A nanobody against a DUF2314 domain-containing protein

The surface this nanobody covers on its target, a DUF2314 domain-containing protein from Nocardioides, consists of a proline-rich loop, the neighbouring strands, and a helix with its flanking loops. All structures and effects on binding described here come from computation, with no experiment behind them.

Target sequence: MHPSGHNWEGENLKSVVCDHRQVPSNEHGSRDVDFVLGDGEALNREHPRTFEIPSREERERLKPGDLVKLLFEILRPEPEGPFAERMWVEVTEIVGDGYVGSLDNDPQVIRSVRPGGRIEFLPHHVIAIWDDGV

Starting nanobody sequence: QVQLVESGGGSVQPGESLRLSCQASGRSISLFGMAWYRQAPGKQRELVARISYNGRTAYGDSAWGRFTISRDNTRNTVYLQMTSLNVEDTAVYYCNGQDISGLLDDPFQSYWGRGTQVTVSS

The two are predicted to dock like this:
Amino acid sequence: MHPSGHNWEGENLKSVVCDHRQVPSNEHGSRDVDFVLGDGEALNREHPRTFEIPSREERERLKPGDLVKLLFEILRPEPEGPFAERMWVEVTEIVGDGYVGSLDNDPQVIRSVRPGGRIEFLPHHVIAIWDDGV
Amino acid sequence: QVQLVESGGGSVQPGESLRLSCQASGRSISLFGMAWYRQAPGKQRELVARISYNGRTAYGDSAWGRFTISRDNTRNTVYLQMTSLNVEDTAVYYCNGQDISGLLDDPFQSYWGRGTQVTVSS
């Protein structure tokens, strides 16, 4: 269920992590955040035919219990590891223009969050919405 | 499918600058995360810098403040500008890329260049 107790912090409702800043490696006991959420709207805008996402209206009317897919971009990928993980998050709360959710996947390489971990996100982060018929 | 070719390596003296290039072919890298890794003799390969599809960057500890990764999707090329080089920067530098869009059958398909040697000696 939860093989190791990590929780991510410091990610706010913005989709953008510091462009030229790096997380200092001196926070060894704090479980430094090792990912940033990808901007699905930006990817769709740049690649509309090949990177499709749910409509803005759909992404803006999520409710608790809905399941969404987010793109977790790995800040410091290992040489043989992935650059990103696509993981499901269950919406638990609507906060302002955004959401709080619970991570519904076991990460392959990300260590700063675990299943059930708290994920804050915005509609532009959403790259898929679970549909029971698909 | 995707080939990555590094260039721009060579021998320089401490304090000098060098710019590496990674030319991609076969597919556009516009949806790729791209990175530079390096490996000195007897050491593990380590991250130097990475750049996401949209230009967001992160740096390894040894590169912070001295190196800059950038990309030019219209030329299908990634760069590493290295300044203030010192002898500890001597290594083979490798370009690496992965499609993060999920369009590939293998989401962990990683493409590596053959590497370019950088030698810093006094």

Residues are numbered sequentially along each chain, without an antibody numbering scheme. Every change is in the binder, and each mutant is made from, and compared with, the best design so far.

Is the A58L mutant a poorer binder of the target than the starting design?

Prediction: Yes, a poorer binder. Binder A58, in CDR2, only grazes target L75. Leucine could in principle add hydrophobic contact, but the mutant has no reliably modelled pose, so there may be too little room for it.

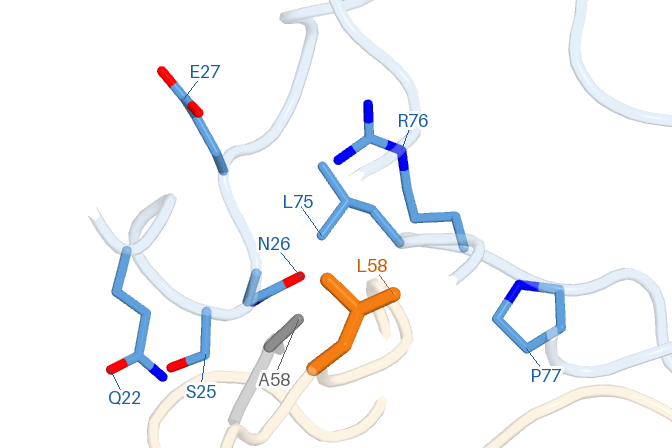
A58L is shown near target Q22, L75, R76 and P77, with the old side chain gray, the new one orange and target residues blue. The close-ups each come from a single predicted structure, whose polar contacts are dashed; the description keeps to bonds found in a majority of the models.

Does Y53R make a better, worse or equivalent binder?

Prediction: A worse binder. Binder Y53, in CDR2, lies against target L43 and E73 and hydrogen-bonds to E73 and the D39 backbone. Arginine might seem a natural partner for this acidic patch, but its placement is uncertain. Complementary charge alone does not appear to be enough.

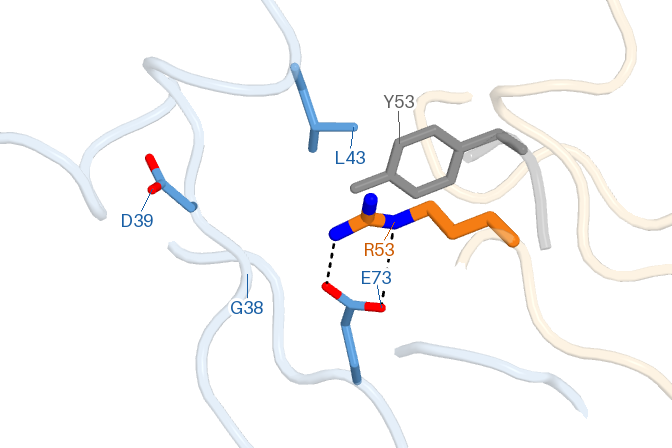
Y53R is shown with target G38, D39, L43 and E73.

How does Y59R compare with the best design so far in affinity?

Prediction: It falls short. Binder Y59, in CDR2, hydrogen-bonds to target R76 through its backbone, which arginine could also do. With no dependable pose, the cause is unclear, though a positive charge near target R76 may be unwelcome.

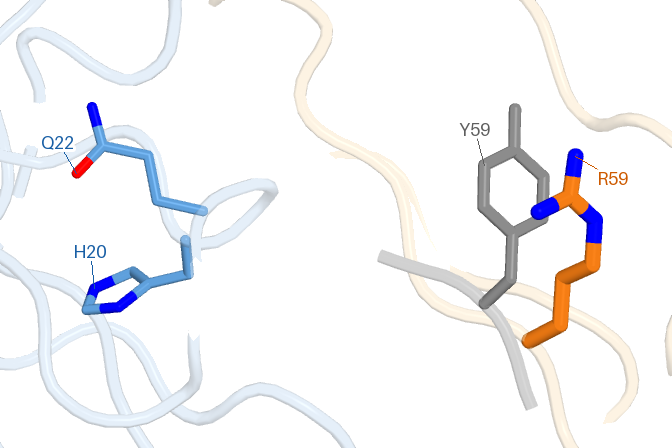
Y59R is shown with target H20 and Q22.

Is complex formation favoured or disfavoured by G97W with Q98Y?

Prediction: Disfavoured. In CDR3, binder G97 brushes target F83, while binder Q98 rests on target P82 and F83 and hydrogen-bonds to the backbone of G81 and F83. The mutant finds no settled pose. Two large rings may crowd this loop, but their effects cannot be separated.

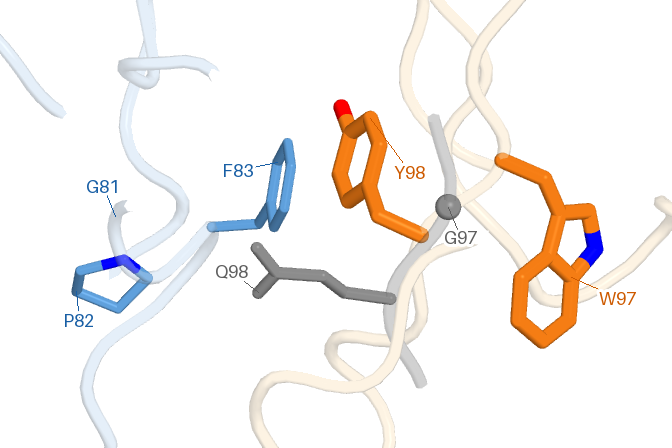
G97W and Q98Y are shown with target G81, P82 and F83.

Will G33S with F108G let the binder engage the target more strongly?

Prediction: No, less strongly. Binder G33, in CDR1, lightly touches target F83, and binder F108, in CDR3, leans on target P82 and Q108. Glycine gives up that ring and loosens the loop, while serine adds bulk near target F83. Either could explain why the mutant cannot be placed reliably.

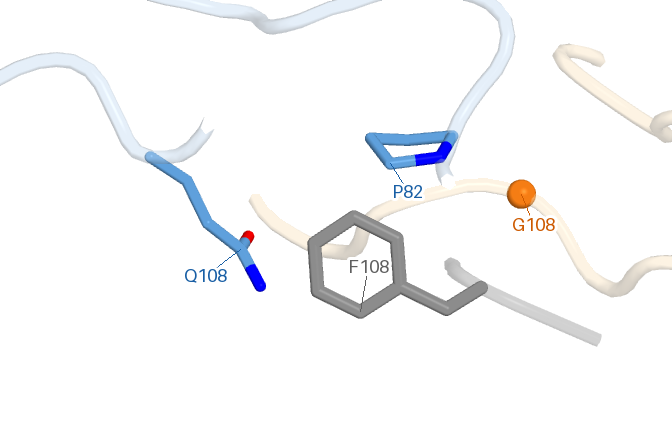
F108G is laid onto the earlier design's pose beside target P82 and Q108.

Is the mutant with A58V and F108T a poorer binder than the best design so far?

Prediction: Yes, a poorer binder. Valine enlarges binder position 58 beside target L75, and threonine replaces the ring that meets target P82 and Q108. No trustworthy pose emerges. The result echoes earlier losses at both positions without showing which matters more.

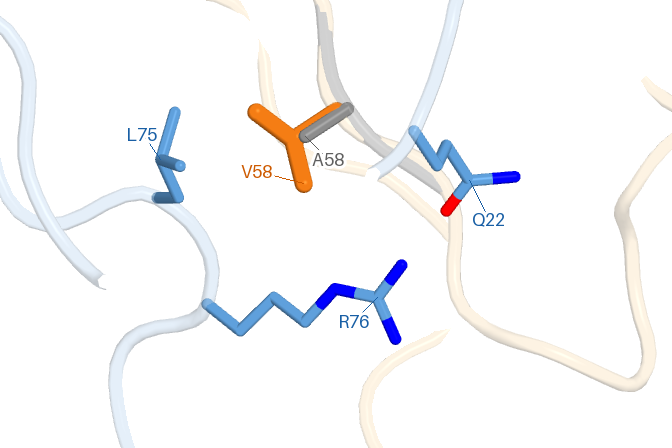
A58V is laid onto the earlier design's pose near target Q22, L75 and R76.

Is the binder better, worse or equivalent with L31F and Q98E?

Prediction: Worse. Binder L31, in CDR1, sits against target H47, where phenylalanine would need more space. Glutamate keeps the shape of binder Q98 but lacks its amide hydrogens, so it cannot donate bonds to the target's backbone carbonyls. Either change could matter, and the binding geometry is unresolved.

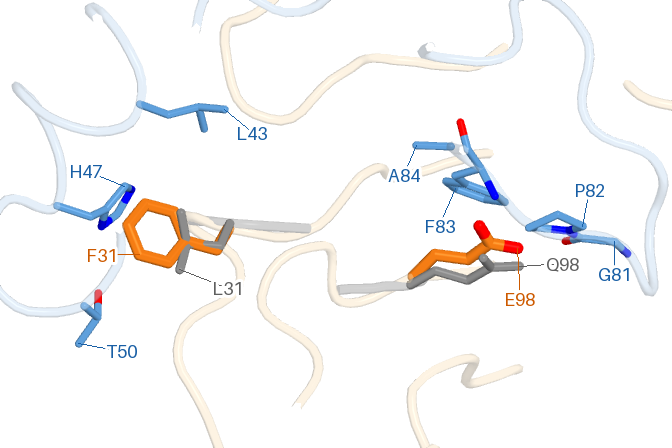
L31F and Q98E are laid onto the earlier design's pose near target H47, G81, P82 and F83.

In affinity for the target, where does I100V with S110F stand against the best design so far?

Prediction: It falls below it. In CDR3, binder I100 nestles against target E73, F83 and A84, whereas binder S110 has no lasting target contact. Valine may fill the site less well, or the added phenylalanine may disturb the loop. The pose is too uncertain to decide.

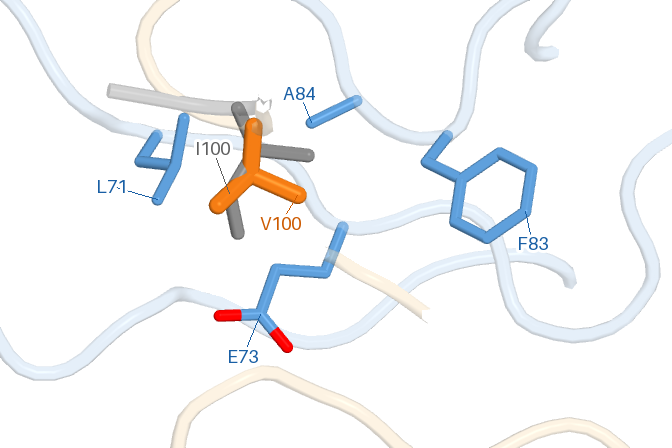
I100V is shown with target L71, E73, F83 and A84.

Do Y53F and R56K together favour or disfavour complex formation?

Prediction: They disfavour it. Phenylalanine removes the hydroxyl that binder Y53 offers target E73 and the D39 backbone. Lysine keeps the charge of binder R56, a CDR2 residue that skims target V17, D19, V36 and E73. No convincing pose results. The missing hydroxyl is a plausible cause, though it is not tested alone.

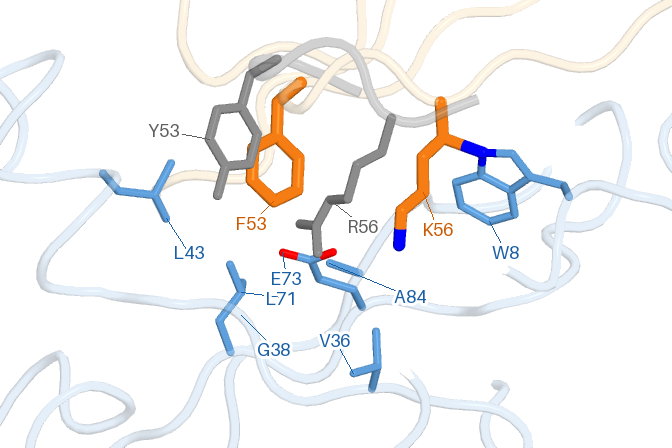
Y53F and R56K are shown with target V36, G38, L43 and E73.

Will the binder hold the target more strongly with G33L and L103P?

Prediction: No, less strongly. Leucine adds bulk where binder G33 just reaches target F83. Proline constrains CDR3 where binder L103 contacts target T50. The mutant lacks a well-defined pose, and crowding or an altered loop shape could be responsible.

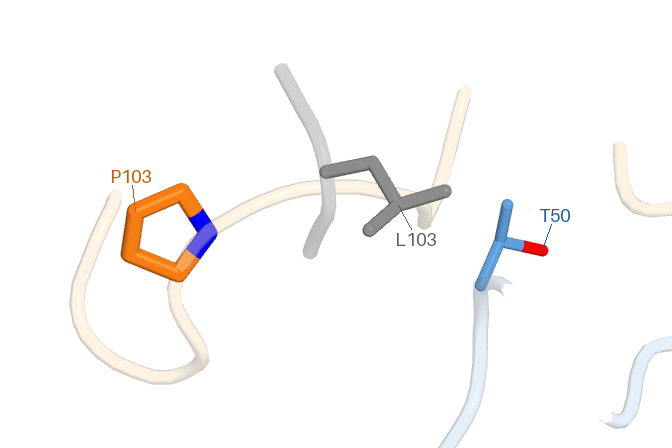
L103P is laid onto the earlier design's pose beside target T50.

Does S52R with A58P give a poorer binder than the best design so far?

Prediction: Yes, a poorer one. In CDR2, binder S52 and A58 make only glancing contact with target E73 and L75, respectively. Arginine is much longer than serine, and proline removes a backbone hydrogen-bond donor. Either might distort CDR2, but no reliable pose is available to check.

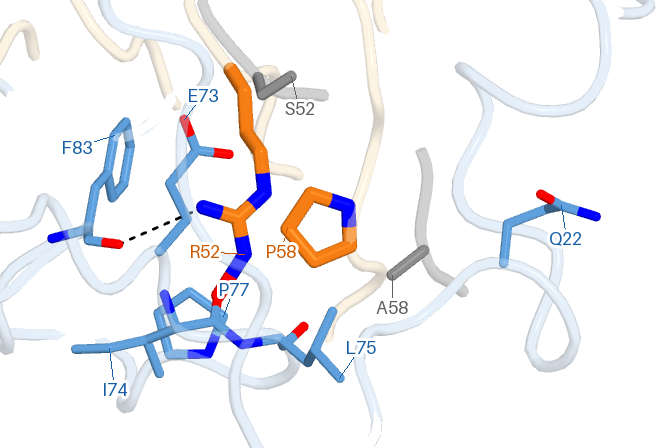
S52R and A58P are shown with target E73, I74, L75 and P77.

Which does Y59V with S101T give: a better, worse or equivalent binder?

Prediction: An equivalent binder. Binder V59 keeps the backbone hydrogen bond to target R76. In CDR3, binder T101, like serine, contacts target F51 and bonds through its backbone to R86. The pose shifts, costing the bonds from binder Y37 to the target E78 backbone and from binder Y53 to target E73. Backbone contacts can survive a side-chain swap, which probably explains the tolerance. Neither change is kept.

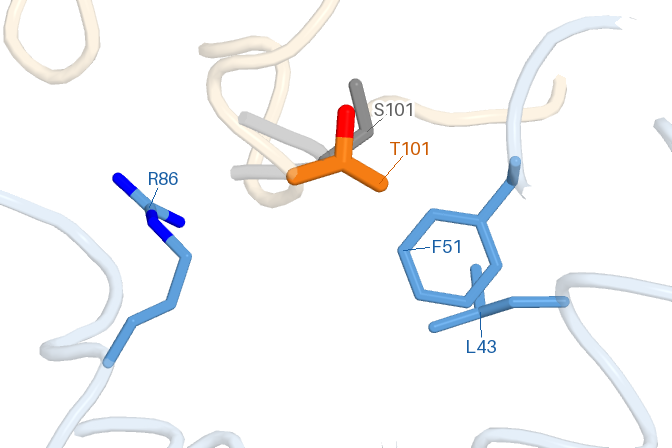
S101T is shown with target L43, F51 and R86.

How does the affinity of the S52T and A58G mutant compare with that of the best design so far?

Prediction: It is weaker. Threonine adds a methyl group beside target E73, and glycine removes one beside target L75. The complex cannot be modelled with confidence, and the two faint original contacts do not explain the loss. The starting design remains the best so far.

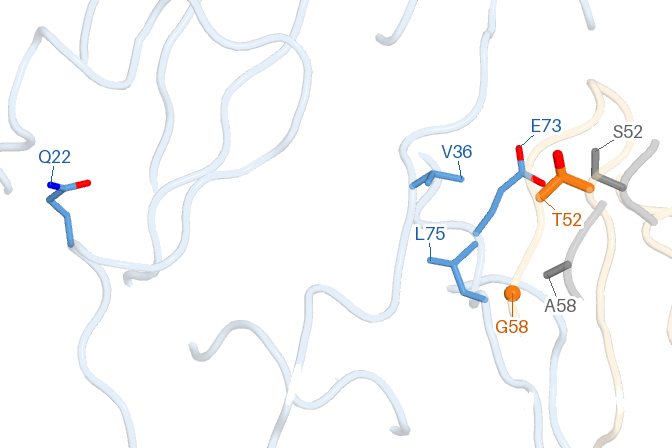
S52T and A58G are shown with target Q22, V36, E73 and L75.

Is formation of the complex favoured or disfavoured by I100Y with G102M?

Prediction: Favoured. Binder I100 lies against target E73, F83 and A84; tyrosine instead contacts L71, E73 and F83 and adds a hydrogen bond to E73. Binder G102, also in CDR3, scarcely reaches target R86; methionine settles against target F51 and I127 and forms a backbone-to-backbone hydrogen bond with T50. The pose shifts, and binder Y53 loses its bond to target E73.

Tyrosine seems to suit a site that mixes hydrophobic groups with a carboxylate, and flexible methionine a nonpolar patch. The gain belongs to the pair, and both are carried forward.

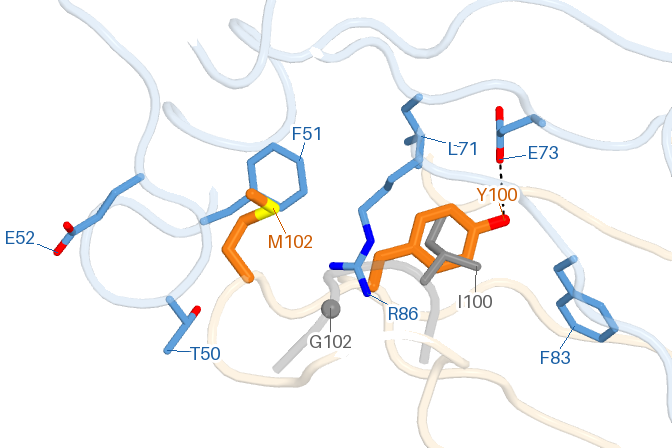
I100Y and G102M are shown with target T50, F51, L71, E73, F83 and R86.

Will R56A let the binder engage the target more strongly?

Prediction: Yes, more strongly. By this stage, binder R56 rests on target V36 and forms a salt bridge with E73. Alanine makes no persistent target contact, and the pose shifts. The lost contacts do not explain the gain, but removing a long, charged side chain may let CDR2 settle more comfortably. R56A is kept.

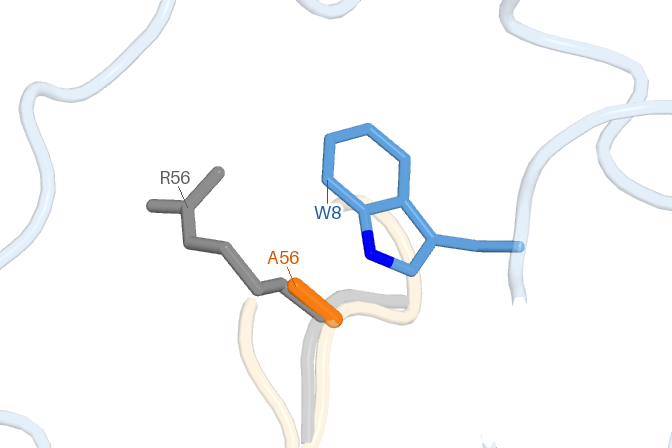
R56A is shown near target W8, with the old binder laid onto the new pose.

Is the mutant with Y53S and Y59N a poorer binder than the best design so far?

Prediction: No, it is a better binder. Binder Y53 now lies against target G38, L43 and E73 and bonds to the D39 backbone. Serine trades these contacts for hydrogen bonds to target E73 from both its side chain and its backbone. Binder N59 retains the backbone bond to target R76.

As the pose shifts, binder L31 gains contact with target L43, and binder R50 gains a salt bridge with target E73 and a bond to the I74 backbone. Three links go: binder R50 to the target L75 backbone, binder S52 to target E73, and the salt bridge from binder D106 to target R86. A compact hydroxyl may let CDR2 approach target E73 more closely, but neither change is tested alone. Both are kept.

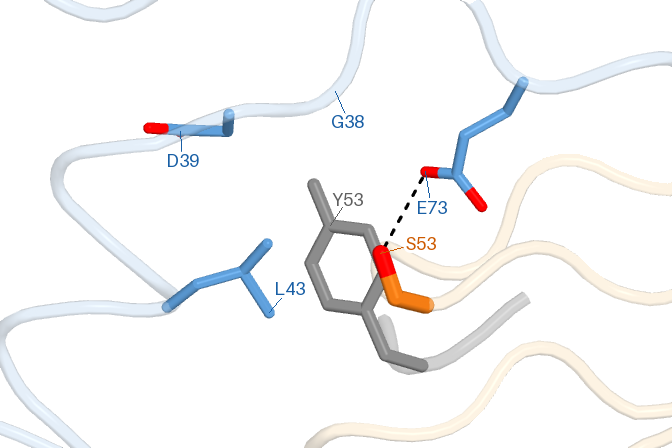
Y53S is shown with target G38, D39, L43 and E73.

Does S30F leave the binder better, worse or equivalent?

Prediction: Much worse. Binder S30, in CDR1, hydrogen-bonds to target H47. Phenylalanine replaces that bond with packing against target A42, L43, E46 and H47. Meanwhile, binder Y100 loses its backbone bond to target R86, and binder F108 loses contact with target L71. A bulky ring on the helix apparently costs CDR3 some of its hold, so the change is dropped.

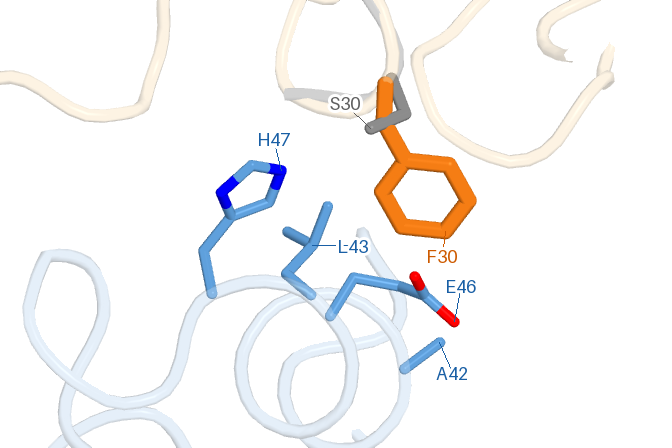
S30F is shown with target A42, L43, E46 and H47.

The best design overall carries Y53S, R56A, Y59N, I100Y and G102M. It is predicted to bind far better than the starting design, and its interface is modelled with confidence.

Final nanobody sequence: QVQLVESGGGSVQPGESLRLSCQASGRSISLFGMAWYRQAPGKQRELVARISSNGATANGDSAWGRFTISRDNTRNTVYLQMTSLNVEDTAVYYCNGQDYSMLLDDPFQSYWGRGTQVTVSS

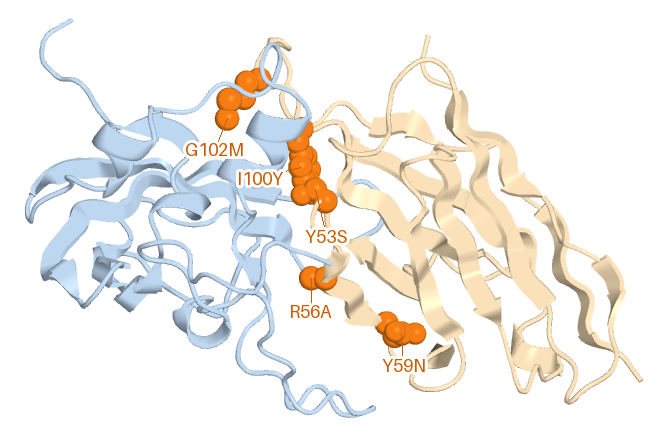
The whole final complex is shown with the target pale blue, the binder pale orange and the side chains that differ from the start as orange spheres.

For this target, the predictions favour hydrogen-bond donors around target E73, supplied by binder R50, S53 and Y100. Target F83 is surrounded by binder A35, Y37, R50, N96, Q98 and Y100, with Y37 and Q98 also bonding to the backbone of the proline-rich loop. Hydrophobic side chains suit the remaining patches: methionine at binder 102 for target F51 and I127, phenylalanine at binder 108 for target L71, A84 and R86, and leucine at binder 31 for target L43, H47 and F51.

The predictions also favour a small polar residue at binder 30 and alanine at binder 56 and 58, which in the final model meet target V36 and target L75 and R76, respectively. Binder 59 works through its backbone and appears to accept several uncharged side chains. The changes to avoid are arginine at binder 53 or 59, leucine at 58 and, above all, phenylalanine at 30. Replacing binder G33, S52, Q98 or F108 also looks risky, although those positions are tested only in paired changes.